# Side-chain changes in a minibinder against a Panagrolaimomorpha DB domain protein

The target, a protein from Panagrolaimomorpha containing a DB domain of unknown function: MLKRPVSSLLNPNQKLDLCCRKQGVSPVCQTMCNFDTFSDKSLVNAFLTNQCPGNQLGQAFDCATTKADHSECCIRKNVHAFNNGQCLPFCRTHVPTPPNAFEYLACLQVFESIKGCYREYQTSNPNLFGD

The starting 73-residue minibinder: MSEEQEELLEALRRLERDLEAMRGSFSPEQREDFEALKEEFPEIEEFIRTSDPEEAKELLAVVILIYLMILSQ

Computed backbone of the complex, before any changes:
Amino acid sequence: MLKRPVSSLLNPNQKLDLCCRKQGVSPVCQTMCNFDTFSDKSLVNAFLTNQCPGNQLGQAFDCATTKADHSECCIRKNVHAFNNGQCLPFCRTHVPTPPNAFEYLACLQVFESIKGCYREYQTSNPNLFGD
Amino acid sequence: MSEEQEELLEALRRLERDLEAMRGSFSPEQREDFEALKEEFPEIEEFIRTSDPEEAKELLAVVILIYLMILSQ
């Protein structure tokens, strides 16, 4: 029985939910704390309806990305092939991303692939709190 | 201008206020990125005023994602 790696028993949504709970993200912001409900559209809706007050949106996002480098997964999903690698900054959640809103607009077309990498990472890796 | 477009513009102004409130805690690199994003706001506002609401929401989604990337530093 392997009791030390408790985090290996949680699926990605459970790790994300637990991270959000430890951050104090409120119940009304929980759509951001589930890979199946977090999307570009639900992000805008949550922001417009003020479901994630203060810095809760950033906290949930950090829980989802774990601030890790997702480049390996993004390359496997061909994110790098889209628009000459323009969208790879959203895979590199461990380093600064130059802002350029209009040039990143096309990246919504591959955001679900990038989010899939965030989810996949948490299959085998702990969340921000070691779960 | 539609009610939806006004709602989106108000959301952008709220996003700006949230960023300003956190400015004191930014690293020099975060501050540089924040200032660069702010320089786009007039063009983003104009896009929201002149585009249909769905296109404006897509741009706002990207702006929010960039904001989250800045904060994650």

The site combined a largely hydrophobic helical surface (target L43, V44, F47, F61, F102, L105, L108) with a proline-rich loop around target P96 to P99. The binder's third helix lay across the hydrophobic surface, its first helix met target F47 and L48, and its second followed the loop toward target F102. All structures and binding outcomes here came from computed predictions of the interface, not from measurement.

## F47→Y and L60→F

Binder F47 rested against target F102, while binder L60 only grazed target V44 and L48. With both changed, the variant was predicted to bind more tightly than the start and became the running best.

Y47 kept the old contact, F60 settled against target V44 and F47, and binder R14 gained a hydrogen bond to target N50. The larger ring at 60 plausibly filled space that leucine left open, although neither change was tested alone.

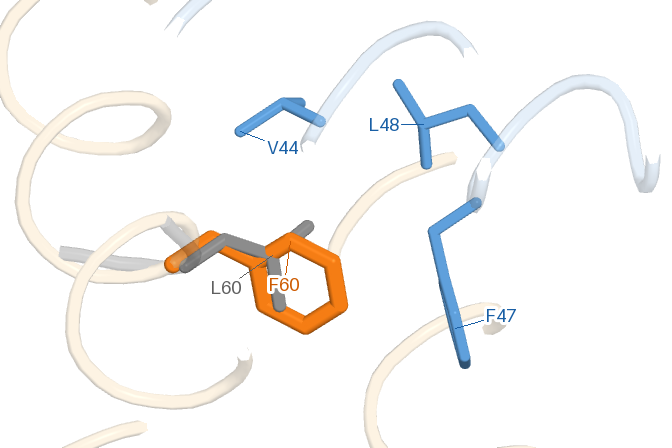
L60→F beside target V44, F47 and L48, with the old side chain gray, the new one orange and the target blue. Here and below, any dashes link polar atoms that lie close in one sampled model; only those that persist from model to model count as bonds in the text.

## F60→Y and A61→T

Binder F60 lay against target V44 and F47, and binder A61 against target D40. This pair was predicted to bind far more weakly than the running best.

Y60 kept the same partners and T61 additionally reached target V44 and L108, but binder E7, A11 and R14 lost their packing against target L48 and F47. New hydroxyls or extra bulk in this hydrophobic area may have displaced the first helix.

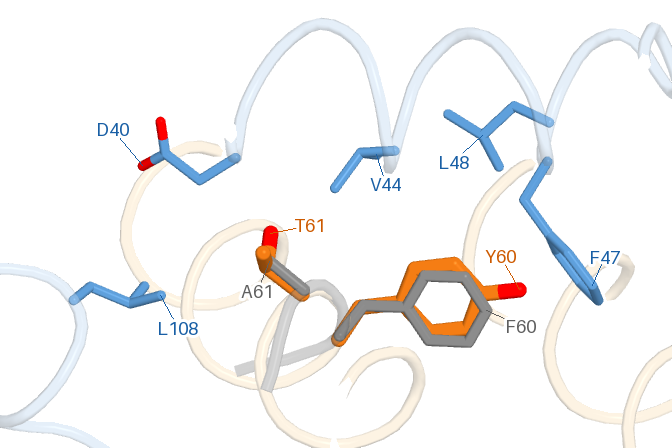
F60→Y and A61→T with target D40, V44, F47, L48 and L108.

## V62→I

Binder V62 sat among target A101, Y104, L105 and L108. Isoleucine left predicted binding about the same. It touched the same residues, so the pocket apparently accepted an extra carbon without rewarding it.

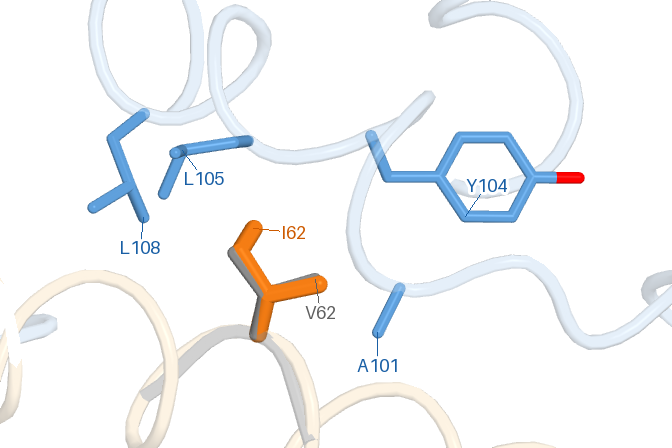
V62→I among target A101, Y104, L105 and L108.

## D33→E

Binder D33 touched target P99. The glutamate variant was predicted to bind about as tightly as the running best. Its longer side chain also reached target P96, but proline offers a carboxylate no charged partner.

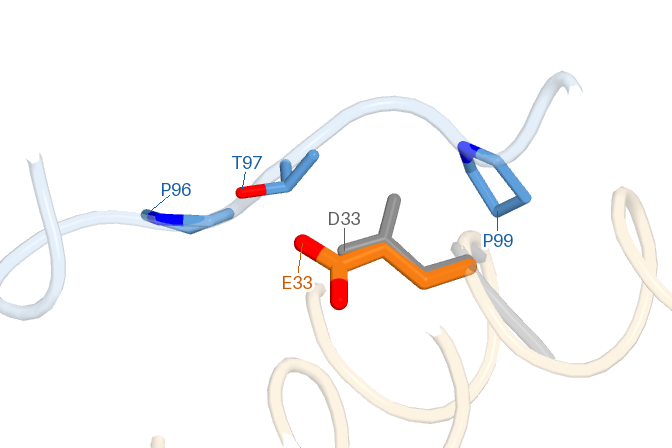
D33→E near target P96, T97 and P99.

## E29→R and L37→E

Binder E29 and L37 leaned on target P96 and P99, respectively. Changing both made little difference to predicted binding.

The new side chains only brushed the loop, and binder D33 and A36 lost target P99. Gains elsewhere, including a hydrogen bond from binder E40 to target N100, may have compensated.

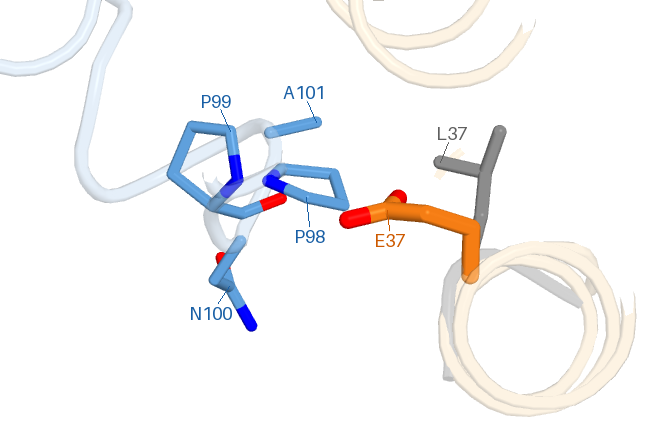
L37→E alongside target P98, P99, N100 and A101.

## I64→R and Q73→L

Binder I64 nestled against target L43, V44 and F47, and the terminal Q73 touched target P96. The variant was predicted to bind much more weakly.

No reliable bound arrangement emerged, so its contacts could not be read. Forcing a long, charged arginine into a hydrophobic patch was the likelier cause, but Q73→L could have contributed.

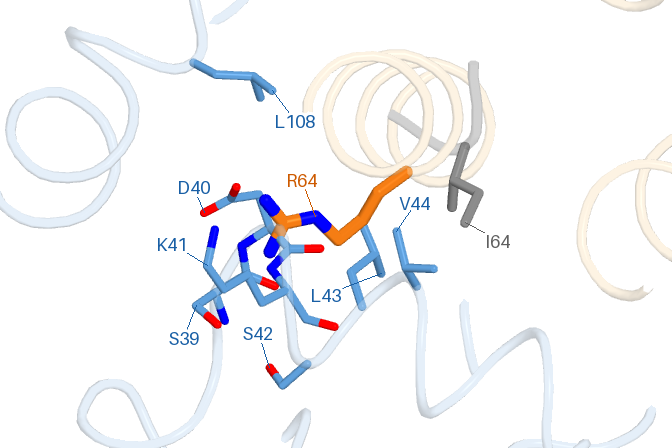
I64→R, with the variant laid onto the earlier design's pose, near target D40, L43, V44 and L108.

## A61→V and L65→Q

Binder A61 adjoined target D40, while binder L65 contacted target L43 and F111. Weaker binding was predicted for this combination.

V61 added target V44 and L108, Q65 lost target L43, and binder F60 slipped off target V44. A polar amide probably suited this greasy surface poorly. Crowding at 61 was also possible, since both variants with a branched residue there fared badly, each alongside another change.

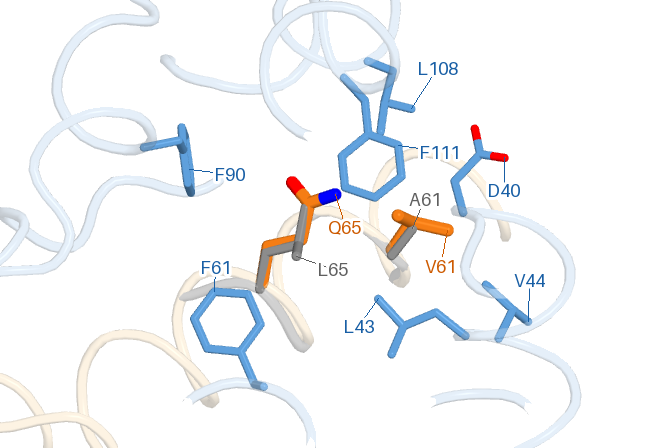
A61→V and L65→Q with target D40, L43, V44, L108 and F111.

## I44→T

Binder I44 pressed against target F102. With threonine, predicted binding was essentially unchanged. T44 scarcely reached the ring, suggesting that this contact was dispensable while binder Y47 and L59 were there to cover it.

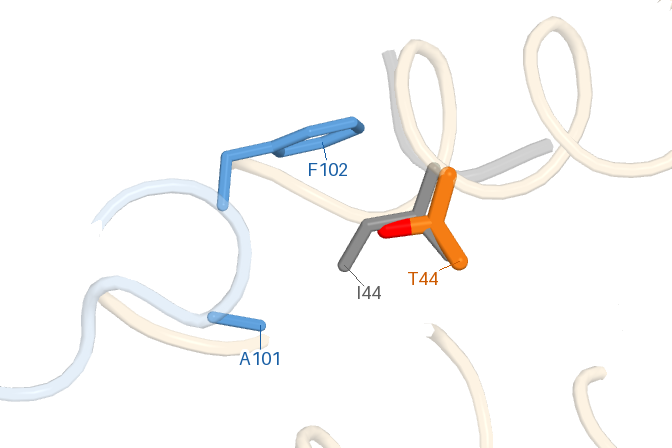
I44→T next to target A101 and F102.

## D33→T

Binder D33, the aspartate against target P99, became threonine. This variant was predicted to bind about as well as the running best. T33 retained the proline contact, so the negative charge seemed unnecessary.

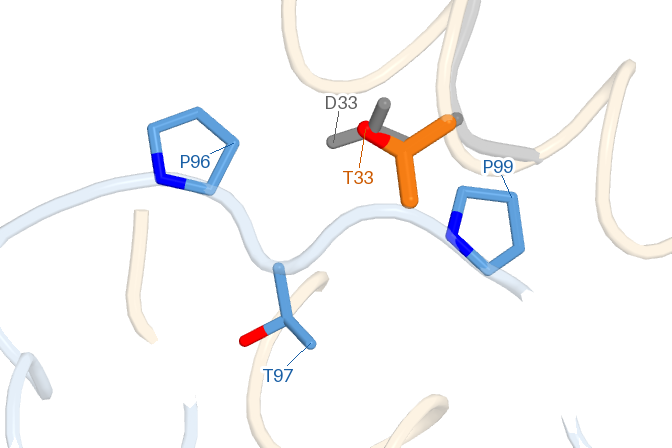
D33→T near target P96, T97 and P99.

## E29→R and F60→Y

Binder E29 touched target P96, and binder F60 met target V44 and F47. Together, the changes were predicted to weaken binding.

Both new residues kept those partners, yet binder E7, A11 and R14 lost the same packing as in the earlier Y60 variant. Because E29→R had been tolerated in another pairing, the tyrosine hydroxyl was the stronger suspect, though it was never isolated.

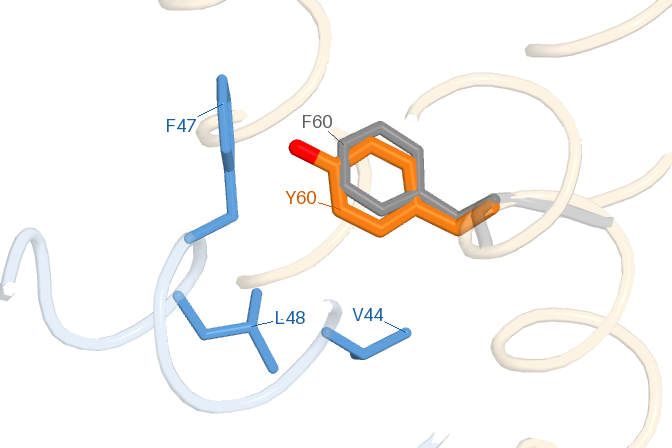
F60→Y beside target V44, F47 and L48.

## I66→L

Binder I66 contacted target P99, A101 and Y104. The leucine variant was predicted to bind with similar strength. L66 preserved these contacts and added target F90, suggesting that either hydrophobic shape fitted.

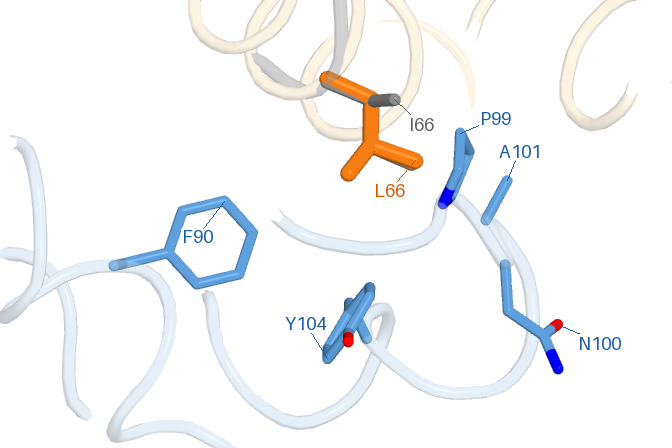
I66→L among target F90, P99, A101 and Y104.

## D33→Y and I44→V

Binder D33 met target P99, and binder I44 met target F102. Predicted binding stayed roughly level after these changes.

Y33 spread along target P96 through P99, and V44 still reached target F102. Aromatic rings often stack well on proline, and the contacts did not explain why the wider coverage brought no gain.

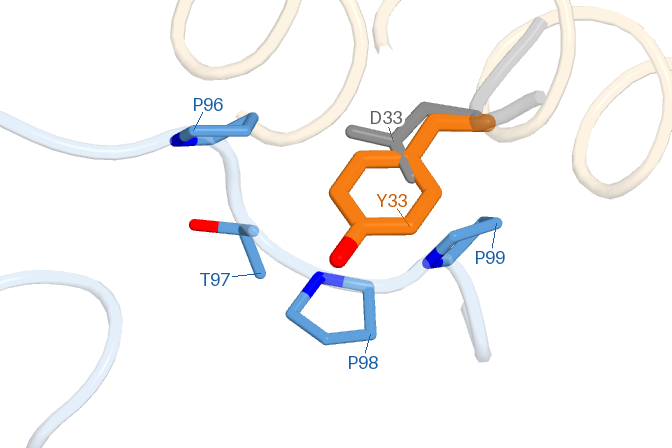
D33→Y along target P96, T97, P98 and P99.

## L59→Y

Binder L59 fitted against target A101, F102 and L105. With tyrosine there, the design was predicted to bind more weakly.

Y59 kept those neighbors and even hydrogen-bonded to the backbone of target F102. However, binder I44 lost target F102, binder F60 lost target V44, and the hydrogen bond from binder R14 to target N50 disappeared. The bulky ring probably shifted the surrounding interface at a cost greater than the new bond was worth.

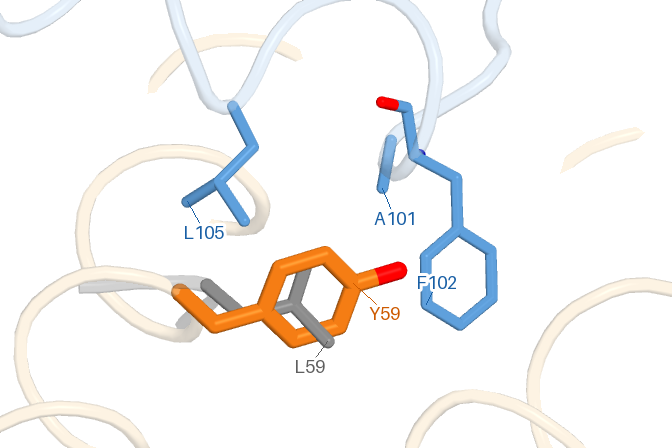
L59→Y against target A101, F102 and L105.

## M22→R

Binder M22, in the first helix, had no consistent contact with the target. The arginine variant was predicted to bind more tightly and became the running best.

R22 hydrogen-bonded to target N55 and the backbone of target G54, while binder Q73 gained a hydrogen bond to the backbone of target V95. Arginine's reach and hydrogen-bond donors likely let it engage a polar edge without disturbing the hydrophobic core.

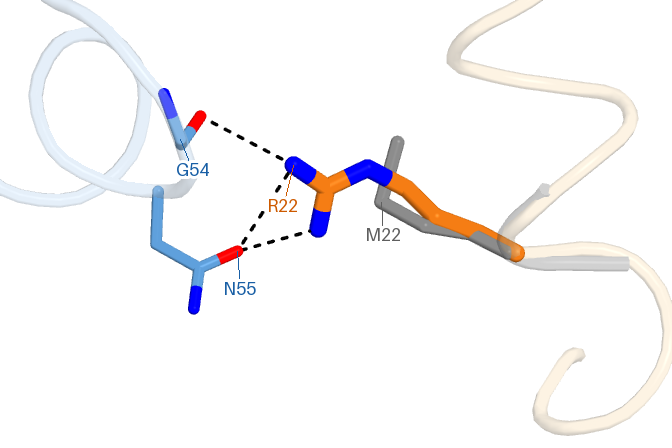
M22→R with target G54 and N55.

## L15→I and E40→Q

Binder L15 touched target F47, while binder E40 lay against target N100 and A101 and hydrogen-bonded to the latter's backbone. The variant was predicted to bind about as tightly as the running best, which now carried R22.

I15 kept its contact, and Q40 bonded to the backbones of target P99 and A101. Binder R22 lost its bond to target G54 and binder L37 left target P99, so gains and losses may have canceled.

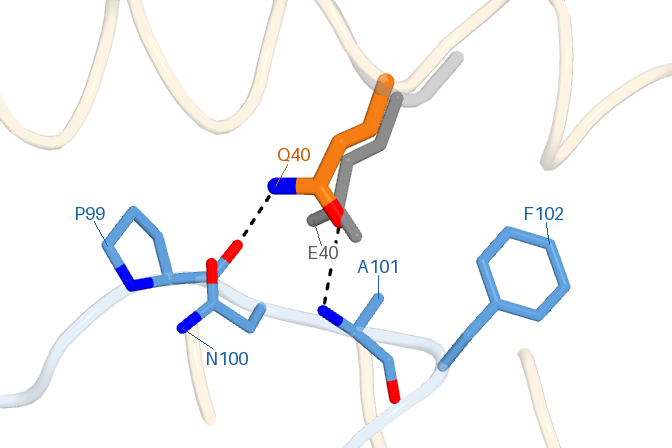
E40→Q beside target P99, N100, A101 and F102.

## E40→Q

Here only binder E40, next to target N100 and A101, was changed. Predicted binding again held steady. Q40 made the same backbone bonds as in the previous variant, and binder L37 again lost target P99. An amide can both donate and accept hydrogen bonds, but it seemed merely to trade one interaction for another.

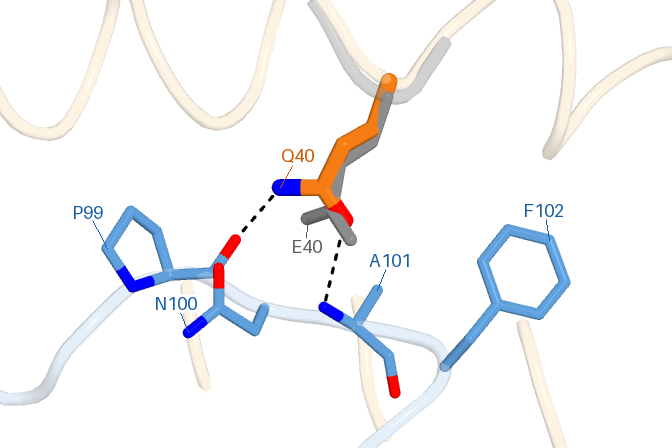
E40→Q as a single change, with target P99, N100, A101 and F102.

## The overall best design

The best design carried F47→Y, L60→F and M22→R, and was predicted to bind more tightly than the start, with a confidently modelled interface.

Its sequence: MSEEQEELLEALRRLERDLEARRGSFSPEQREDFEALKEEFPEIEEYIRTSDPEEAKELFAVVILIYLMILSQ

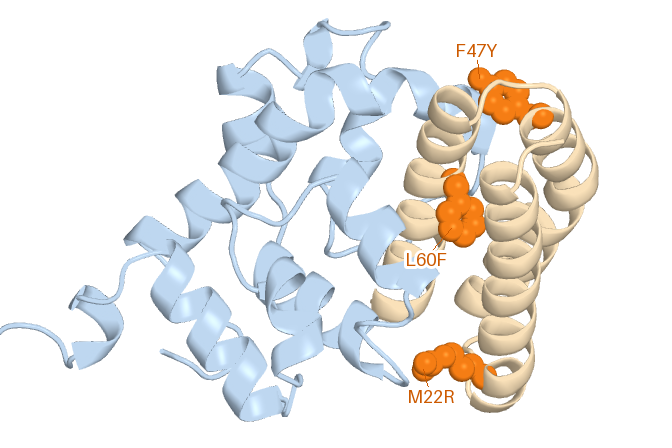
The whole final complex, with the target pale blue, the binder pale orange and side chains that differ from the start as orange spheres.

## What this target wants from a binder

The predictions favored a hydrophobic third helix on the binder: leucine at 59, phenylalanine at 60, alanine at 61, and aliphatic residues at 62 and 64 to 66. These covered the target surfaces around L43, V44 and F47 and around A101 to F111. Valine or isoleucine served at 62, and isoleucine or leucine at 66.

At the edge, the predictions favored arginine at binder 22 for hydrogen bonds to target G54 and N55. Tyrosine at binder 47 was carried forward without a separate test. Binder positions 29, 33, 37, 40 and 44, facing the proline-rich loop and target F102, tolerated changes without a predicted gain.

The predictions argued against tyrosine at binder 59 and, on evidence from paired changes only, against tyrosine at 60, branching at 61, and charged or polar side chains at 64 and 65. Extra contacts from a new side chain did not reliably improve predicted binding, especially when its neighbors lost theirs.